The target is a GAF domain-containing protein from Burkholderiales.

Target sequence: MQSNLRDLQAHLDRGGLLGGLAFLNARVAHRFTAVYWMHDMAMNVQALYDKQQESTANPFAVVPLRNSFCEMAMAQGHFVATDSPQDARLDGNPYQSVLGSYVGLPLVTTPGELYGTLCHYDLVARPIEDEEFAFLQSAARLLPRYLKTA

Starting minibinder sequence: SAIANSKISEEVVTLLAMLLYKFIYALLALGDGVDVDEHVERFIRRESDSISRLTDEEKRVFFLLADEIRELLKTETADDVRRRVRRAYEAQ

Folding the sequences together gives this model.
Amino acid sequence: MQSNLRDLQAHLDRGGLLGGLAFLNARVAHRFTAVYWMHDMAMNVQALYDKQQESTANPFAVVPLRNSFCEMAMAQGHFVATDSPQDARLDGNPYQSVLGSYVGLPLVTTPGELYGTLCHYDLVARPIEDEEFAFLQSAARLLPRYLKTA
Amino acid sequence: SAIANSKISEEVVTLLAMLLYKFIYALLALGDGVDVDEHVERFIRRESDSISRLTDEEKRVFFLLADEIRELLKTETADDVRRRVRRAYEAQ
């Protein structure tokens, strides 16, 4: 745990936010790892790591706040959907059939400013182990030091 | 109330939800000995641009909801209060 956080910090120091996201993404099967900023009633991608390194347009670059999985993460303190299409909590949600899996945590800057979310997601179902989720919680506490504020 | 106006209120409801999520997290960052009123005043200054986008009636609605959240945090957990906010938002 502690050595993993030092490694994360080293990647953040060397490669900025994207370097840290690449490190986090390498630990999981999820295709995407991202930071979203809650601004102007939307979730706006600030950094995205794509495991497959495709440079196509990101259809999730700006997502309305209402009904986003990011909103659920901020409202509940976290949100984990291993298989979104089969998750009854998401019945009626317009993104239930679009994302296959999601792991999201709020990002809070000092002093208590809700910035947005740190997340892993994929178009297919993906689990996350409890130990890895605990590490992601620690990462969510570290990452705000590397976020730009408006 | 102004929130019940479904056509215009969808955008207002979303702006209010954004402000309320930010407010809850600001309150949850309260440390021991921090004056809640001073903390709320700091929040209002920090979010002044977003708050200024509201009409006077919308501001009144925001401050009434913010006061309710402050009262709820005296007796309920942060997770429970966040869930209440989400349920109210979804009911709109």

All structures and binding effects described here are inferred by computation, not measured.

Q: The starting design is the reference until a variant beats it. What does D79R, in binder helix 4, do?

A: Predicted binding is unchanged. Asp79 only grazes target Gln76, and arginine only grazes target Ala75 and Gln76, so charge probably matters little here. Elsewhere, binder Arg82 gains a hydrogen bond to the backbone of target Met74, while binder Tyr25 stops packing against that residue. The edit is not kept.

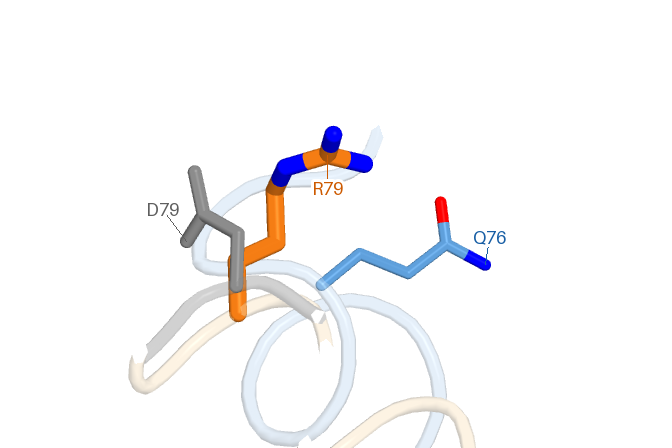
D79R near target Gln76, with the old side chain in gray, the new one in orange and target residues in blue. These views use one predicted model apiece and draw its polar contacts as dashes; the discussion ignores those that don't recur across predictions.

Q: How does R46A, in helix 2, fare?

A: It comes out behind in the prediction. Arg46 lies against target Glu113 and forms a salt bridge with it. Alanine is short and uncharged and keeps neither contact, which likely explains the loss. The reference stays.

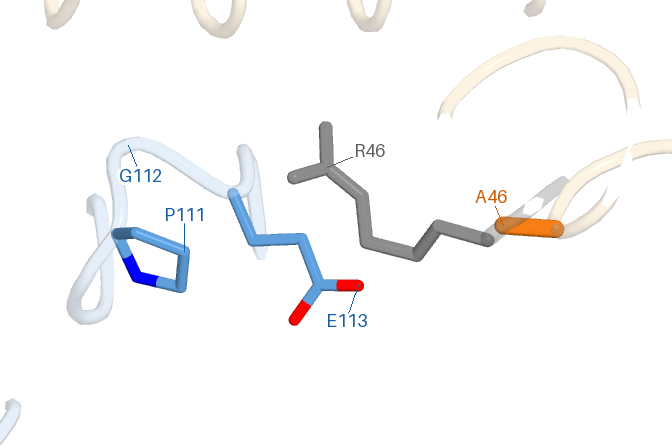
R46A with target Pro111, Gly112 and Glu113.

Q: What follows from M18R/K22F in helix 1 together with R82K in helix 4?

A: The predicted effect is strongly negative, and the variant cannot be placed reliably on the target. In the reference, Met18 nestles against target Met38, His39 and Leu65, Lys22 touches target Met38, and Arg82 touches target Ala75. Putting a charge into the largely nonpolar site around Met18 is a plausible cause, but no edit is isolated. All are dropped.

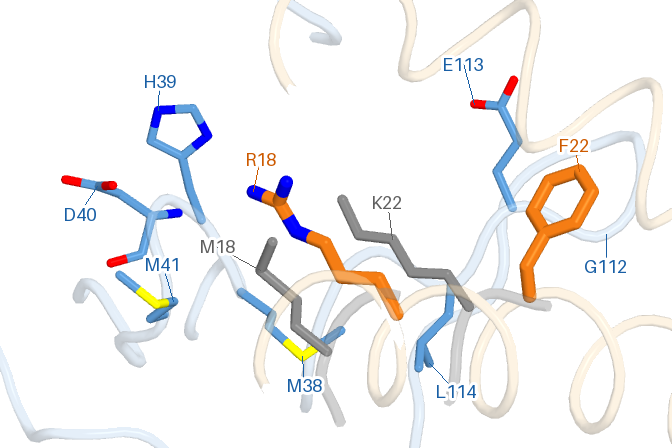
M18R and K22F overlaid on the reference pose, with target residues including Met38, His39 and Leu114.

Q: What about R53K in helix 2 with R82K/R86L in helix 4?

A: Predicted binding is reduced. The salt bridges from Arg53 to target Asp40 and from Arg86 to target Glu71 both disappear. Lys82 loses target Ala75, while Leu86 keeps that contact but loses target Met72. Lysine preserves charge, yet its shorter reach may make it a poor substitute here. The reference stands.

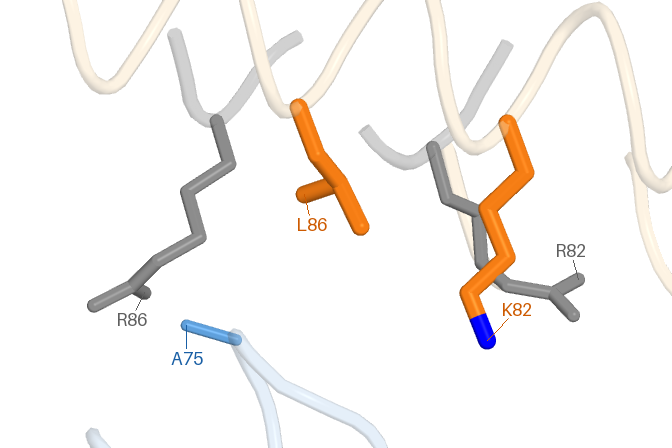
R82K and R86L near target Ala75, with the old binder overlaid on the new pose.

Q: How does L15P in helix 1, combined with R86M/Y89F in helix 4, compare?

A: It falls far behind in the prediction, with no trustworthy bound arrangement. Leu15 normally rests on target Met41, Arg86 pairs with target Glu71, and Tyr89 lies against target Arg66 and Glu71. Proline may disrupt helix 1, while the other edits remove a charge and a hydroxyl. Their shares cannot be separated, and none is retained.

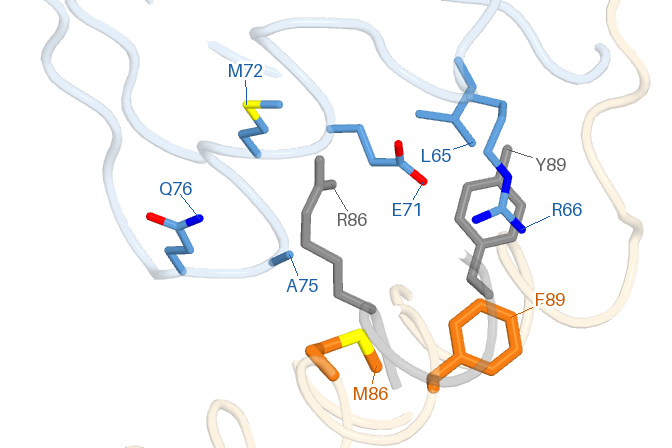
R86M and Y89F with target residues including Arg66, Glu71 and Ala75.

Q: What is the effect of E10Q/R53H/R86M, in helices 1, 2 and 4?

A: The predicted effect is negative. Position 10 only brushes target Arg66 either way. His53 no longer pairs with target Asp40, and Met86 keeps target Ala75 but loses Glu71 and Met72. The same salt bridges vanish as with R53K/R82K/R86L, suggesting that at least one matters in this reference, which is kept.

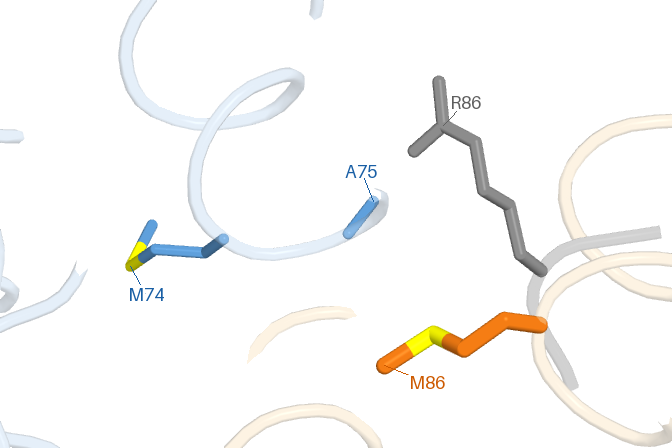
R86M near target Met74 and Ala75, with the old binder overlaid on the new pose.

Q: Does E90K, in helix 4, alter the prediction?

A: Predicted binding stays about level. Neither glutamate nor lysine makes lasting contact with the target, so the reversed charge apparently has nothing to act on. The edit is set aside.

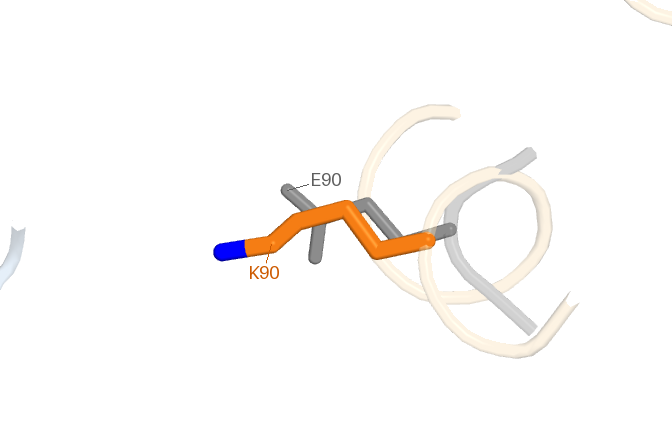
E90K, with no target residue close enough to draw.

Q: What happens with R46K/E47D in helix 2 plus R84Q in helix 4?

A: Predicted binding is improved. Unlike alanine, Lys46 keeps the salt bridge to target Glu113, though it loses arginine's packing. Asp47 now grazes target His39 and Asp40, and position 84 stays out of contact. Binder Met18 also reaches target Met41, and binder Ser50 hydrogen-bonds to target Asp40. A closer fit along this target loop may explain the gain, but no single edit can be credited. This variant becomes the reference.

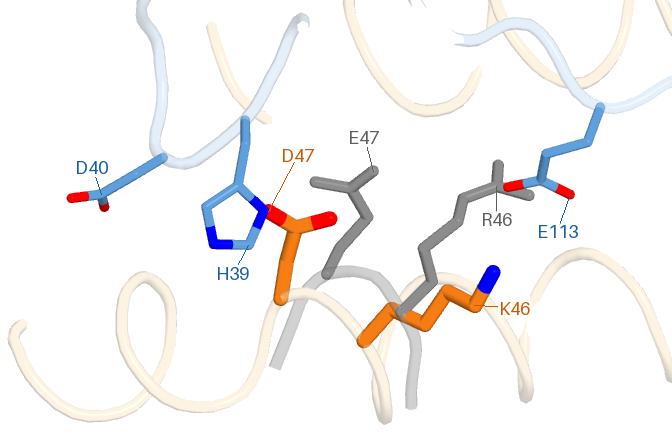
R46K and E47D with target His39, Asp40 and Glu113, with the old binder overlaid on the new pose.

Q: Where does L27M, in helix 1, land?

A: It comes out ahead in the prediction. Neither leucine nor methionine holds a contact with the target, so the effect is presumably indirect, perhaps through the binder's own packing. New contacts appear elsewhere: binder Lys22 forms a salt bridge with target Glu113, and binder Ala88 and Tyr89 meet target Gln76 and His78, respectively. The edit joins the reference.

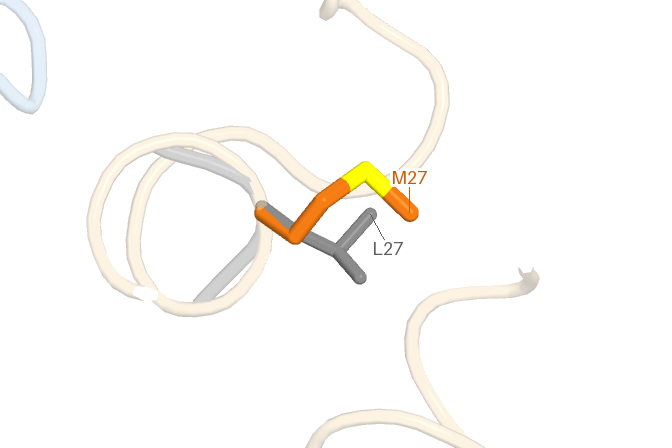
L27M, with no target residue near enough to show.

Q: What does the loop edit T55S do?

A: The prediction hardly moves. Position 55 is out of contact with or without threonine's methyl group. Contacts at the binder's C-terminal end reshuffle, with target Gln76 meeting binder Val85 and Tyr89 instead of Ala88, to no evident net effect. The reference is unchanged.

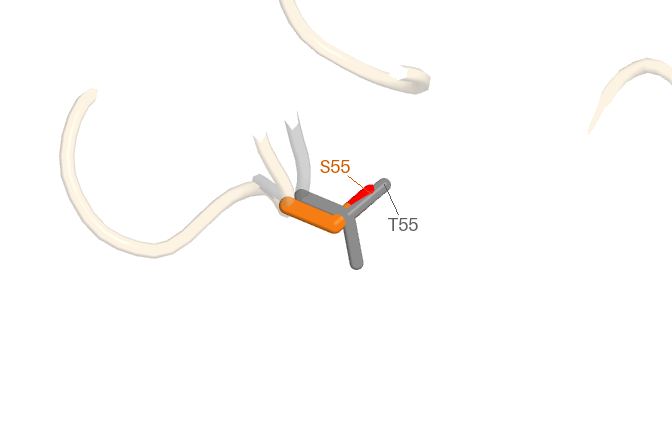
T55S, with no target residue within drawing range.

Q: How does E11R/M18I/K22Y, all in helix 1, turn out?

A: The predicted effect is negative. Arg11 touches target Met41 as glutamate does. Ile18 keeps target Met38, Met41 and Leu65 but loses His39, and Tyr22 trades the salt bridge to target Glu113 for packing on target Leu114. Binder Thr14 also leaves target Leu65. Branched isoleucine may fill the site less well than flexible methionine, though it is not tested alone. The edits are discarded.

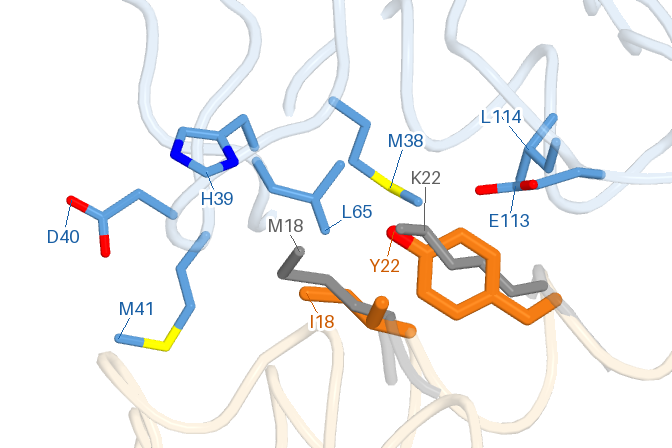
M18I and K22Y with target residues including Met38, His39, Glu113 and Leu114.

Q: And E11I/K22R/A26I, in the same helix?

A: Predicted binding is greatly reduced. Ile11 still touches target Met41, but Arg22, despite its charge, loses the salt bridge to target Glu113. Ala26 makes a backbone-to-backbone hydrogen bond with target Gly112, which Ile26 merely grazes, and target Pro111 shifts from binder Leu30 to Ala29. A bulkier side chain may hold the backbones apart, although the other edits could contribute. The reference remains.

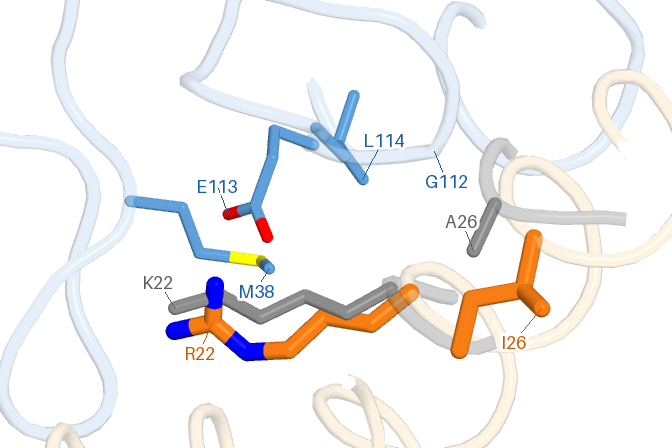
K22R and A26I with target Met38, Gly112, Glu113 and Leu114.

Q: What does L15I, in helix 1, do by itself?

A: It comes out behind in the prediction. Both isomers pack against target Met41, so the local contact does not explain this. Farther off, binder Ser50 loses its hydrogen bond to target Asp40, and the end of helix 4 exchanges contacts with target Gln76 and His78 for ones with Arg66 and Glu71. The variant is not adopted.

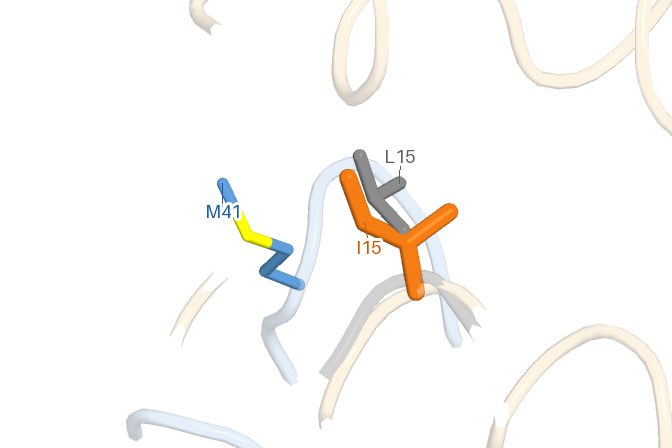
L15I beside target Met41.

Q: What comes of Y21I/Y25K/L30S, along helix 1?

A: The predicted effect is severely negative, and no dependable complex emerges. In the reference, Tyr21 hydrogen-bonds to target Glu71 and packs against it and Ala75. Tyr25 hydrogen-bonds to the backbone of target Met74 and sits among target Met74, Pro106, Val108 and Leu114. Leu30 covers target Pro111. Tyrosine offers both a broad ring and a hydroxyl, and losing both tyrosines along with the leucine probably strips away the core of the interface. None is carried forward.

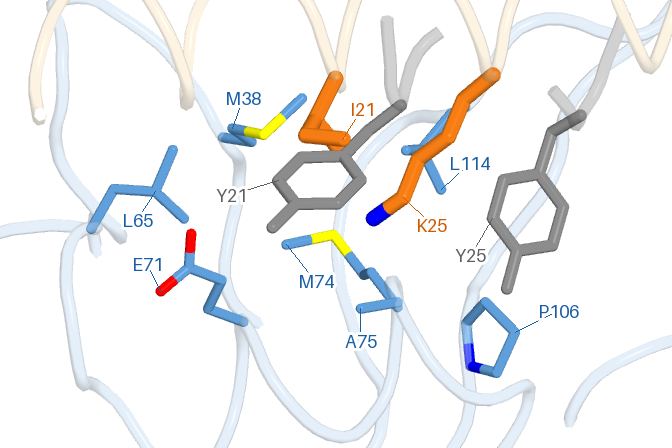
Y21I and Y25K overlaid on the reference pose, with target residues including Glu71, Met74, Pro106 and Leu114.

Q: How does V13L/L15I in helix 1, with R86E in helix 4, compare?

A: Predicted binding is improved. The longer Leu13 packs against target Arg66, which valine only brushes. Arg86 has no stable contact in the current reference, whereas Glu86 forms a salt bridge with that same target arginine. Ile15 stays on target Met41, now joined by binder Ser50, while binder Lys22 loses its salt bridge. Since L15I alone is predicted to be unfavorable, the gain plausibly comes from surrounding target Arg66. All three edits enter the reference.

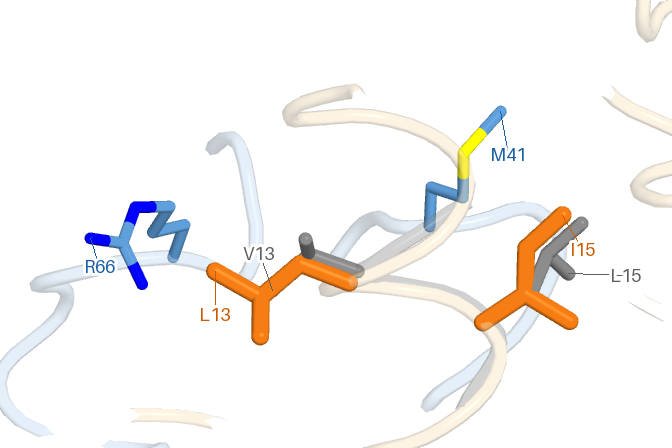
V13L and L15I with target Met41 and Arg66.

Q: What is the result of E10D/M18W in helix 1 with E86Q in helix 4?

A: This variant lands far behind in the prediction. Glu10 and Glu86 both form salt bridges with target Arg66, and neither the shorter Asp10 nor the neutral Gln86 does. Binder Leu13 loses that arginine too. Bulky Trp18 keeps target Met38, Met41 and Leu65 but loses His39. The broken charge pairs and the altered fit could both be responsible. The reference holds.

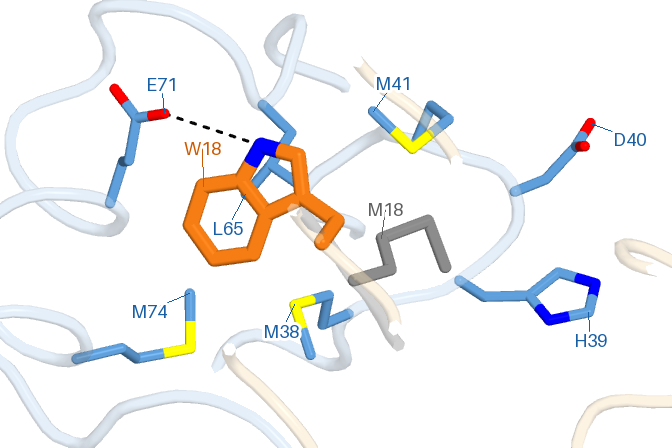
M18W with target residues including Met38, His39, Met41 and Leu65.

Q: What does D79G, in helix 4, change?

A: Predicted binding is essentially the same. Neither residue has a persistent target contact, consistent with the earlier tolerance of arginine here. Binder Lys46 loses its salt bridge to target Glu113, so that pair may be less important in this reference. The edit is left out.

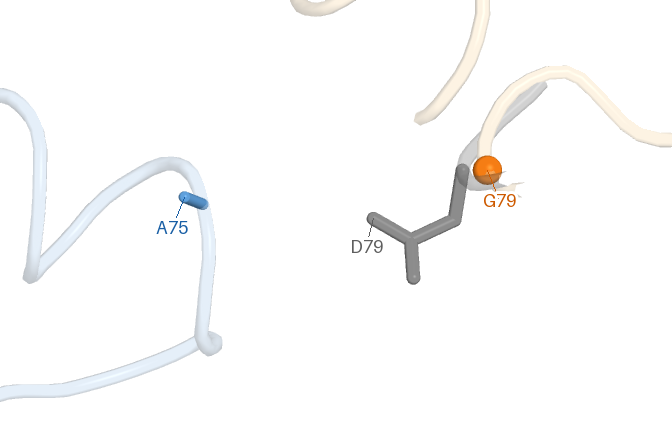
D79G near target Ala75.

Q: How does S50I in helix 2, with D79R/Y89Q in helix 4, fare?

A: Predicted binding drops sharply. Ser50 fits against target Asp40 and Met41, but the larger Ile50 keeps only Asp40. Gln89 gives up tyrosine's packing on target Arg66 and just grazes target Ala75. Binder Met18 also loses target His39 and Leu65, and binder Glu86 loses its salt bridge. Arg79 makes no stable contact and was neutral alone in the starting design, so the other two edits are the likelier causes. The reference is retained.

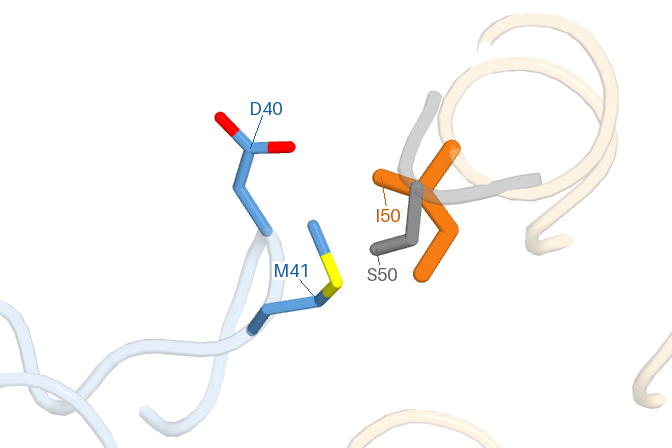
S50I with target Asp40 and Met41.

The best design overall carries V13L/L15I/L27M/R46K/E47D/R84Q/R86E. It comes out far ahead of the start in the prediction, with a confidently modelled interface.

Final sequence: SAIANSKISEEVLTILAMLLYKFIYAMLALGDGVDVDEHVERFIRKDSDSISRLTDEEKRVFFLLADEIRELLKTETADDVRRQVERAYEAQ

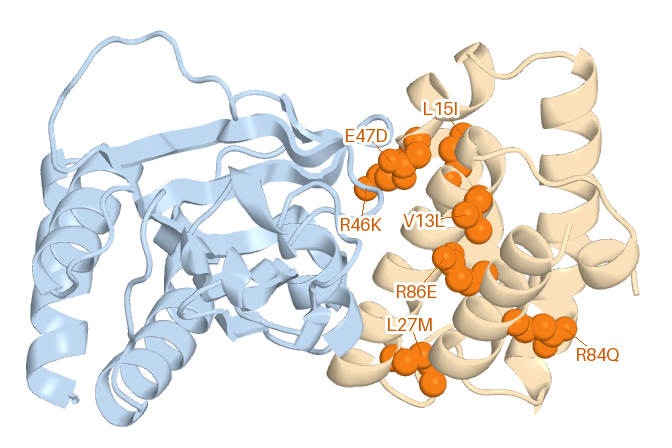
The final complex, with the target in pale blue, the binder in pale orange and side chains that differ from the start as orange spheres.

For this target, the predictions favor a largely nonpolar face on binder helix 1. Flexible Met18 fits among target Met38, His39, Met41 and Leu65, supported by binder Thr14 and Ile15. Binder Tyr21 and Tyr25 supply rings for packing and hydrogen bonds to target Glu71 and the Met74 backbone. Small Ala26 lets the binder backbone meet target Gly112, and binder Leu30 covers target Pro111.

Around this core, the predictions favor complementary charges. Target Arg66 pairs with binder Glu10 and Glu86 and is flanked by binder Leu13 and Tyr89. Helix 2 offers Arg53 to target Asp40 and Lys46 to target Glu113, with small Ser50 close against the target loop. Methionine at binder position 27 helps in the prediction without direct contact, while positions 55, 79 and 90 tolerate the edits tried.

The predictions argue against alanine at binder position 46 and, less certainly because these edits come in groups, against proline in helix 1, replacing Met18 or the interface tyrosines, adding bulk at 26 or 50, and shortening or neutralizing the glutamates that hold target Arg66.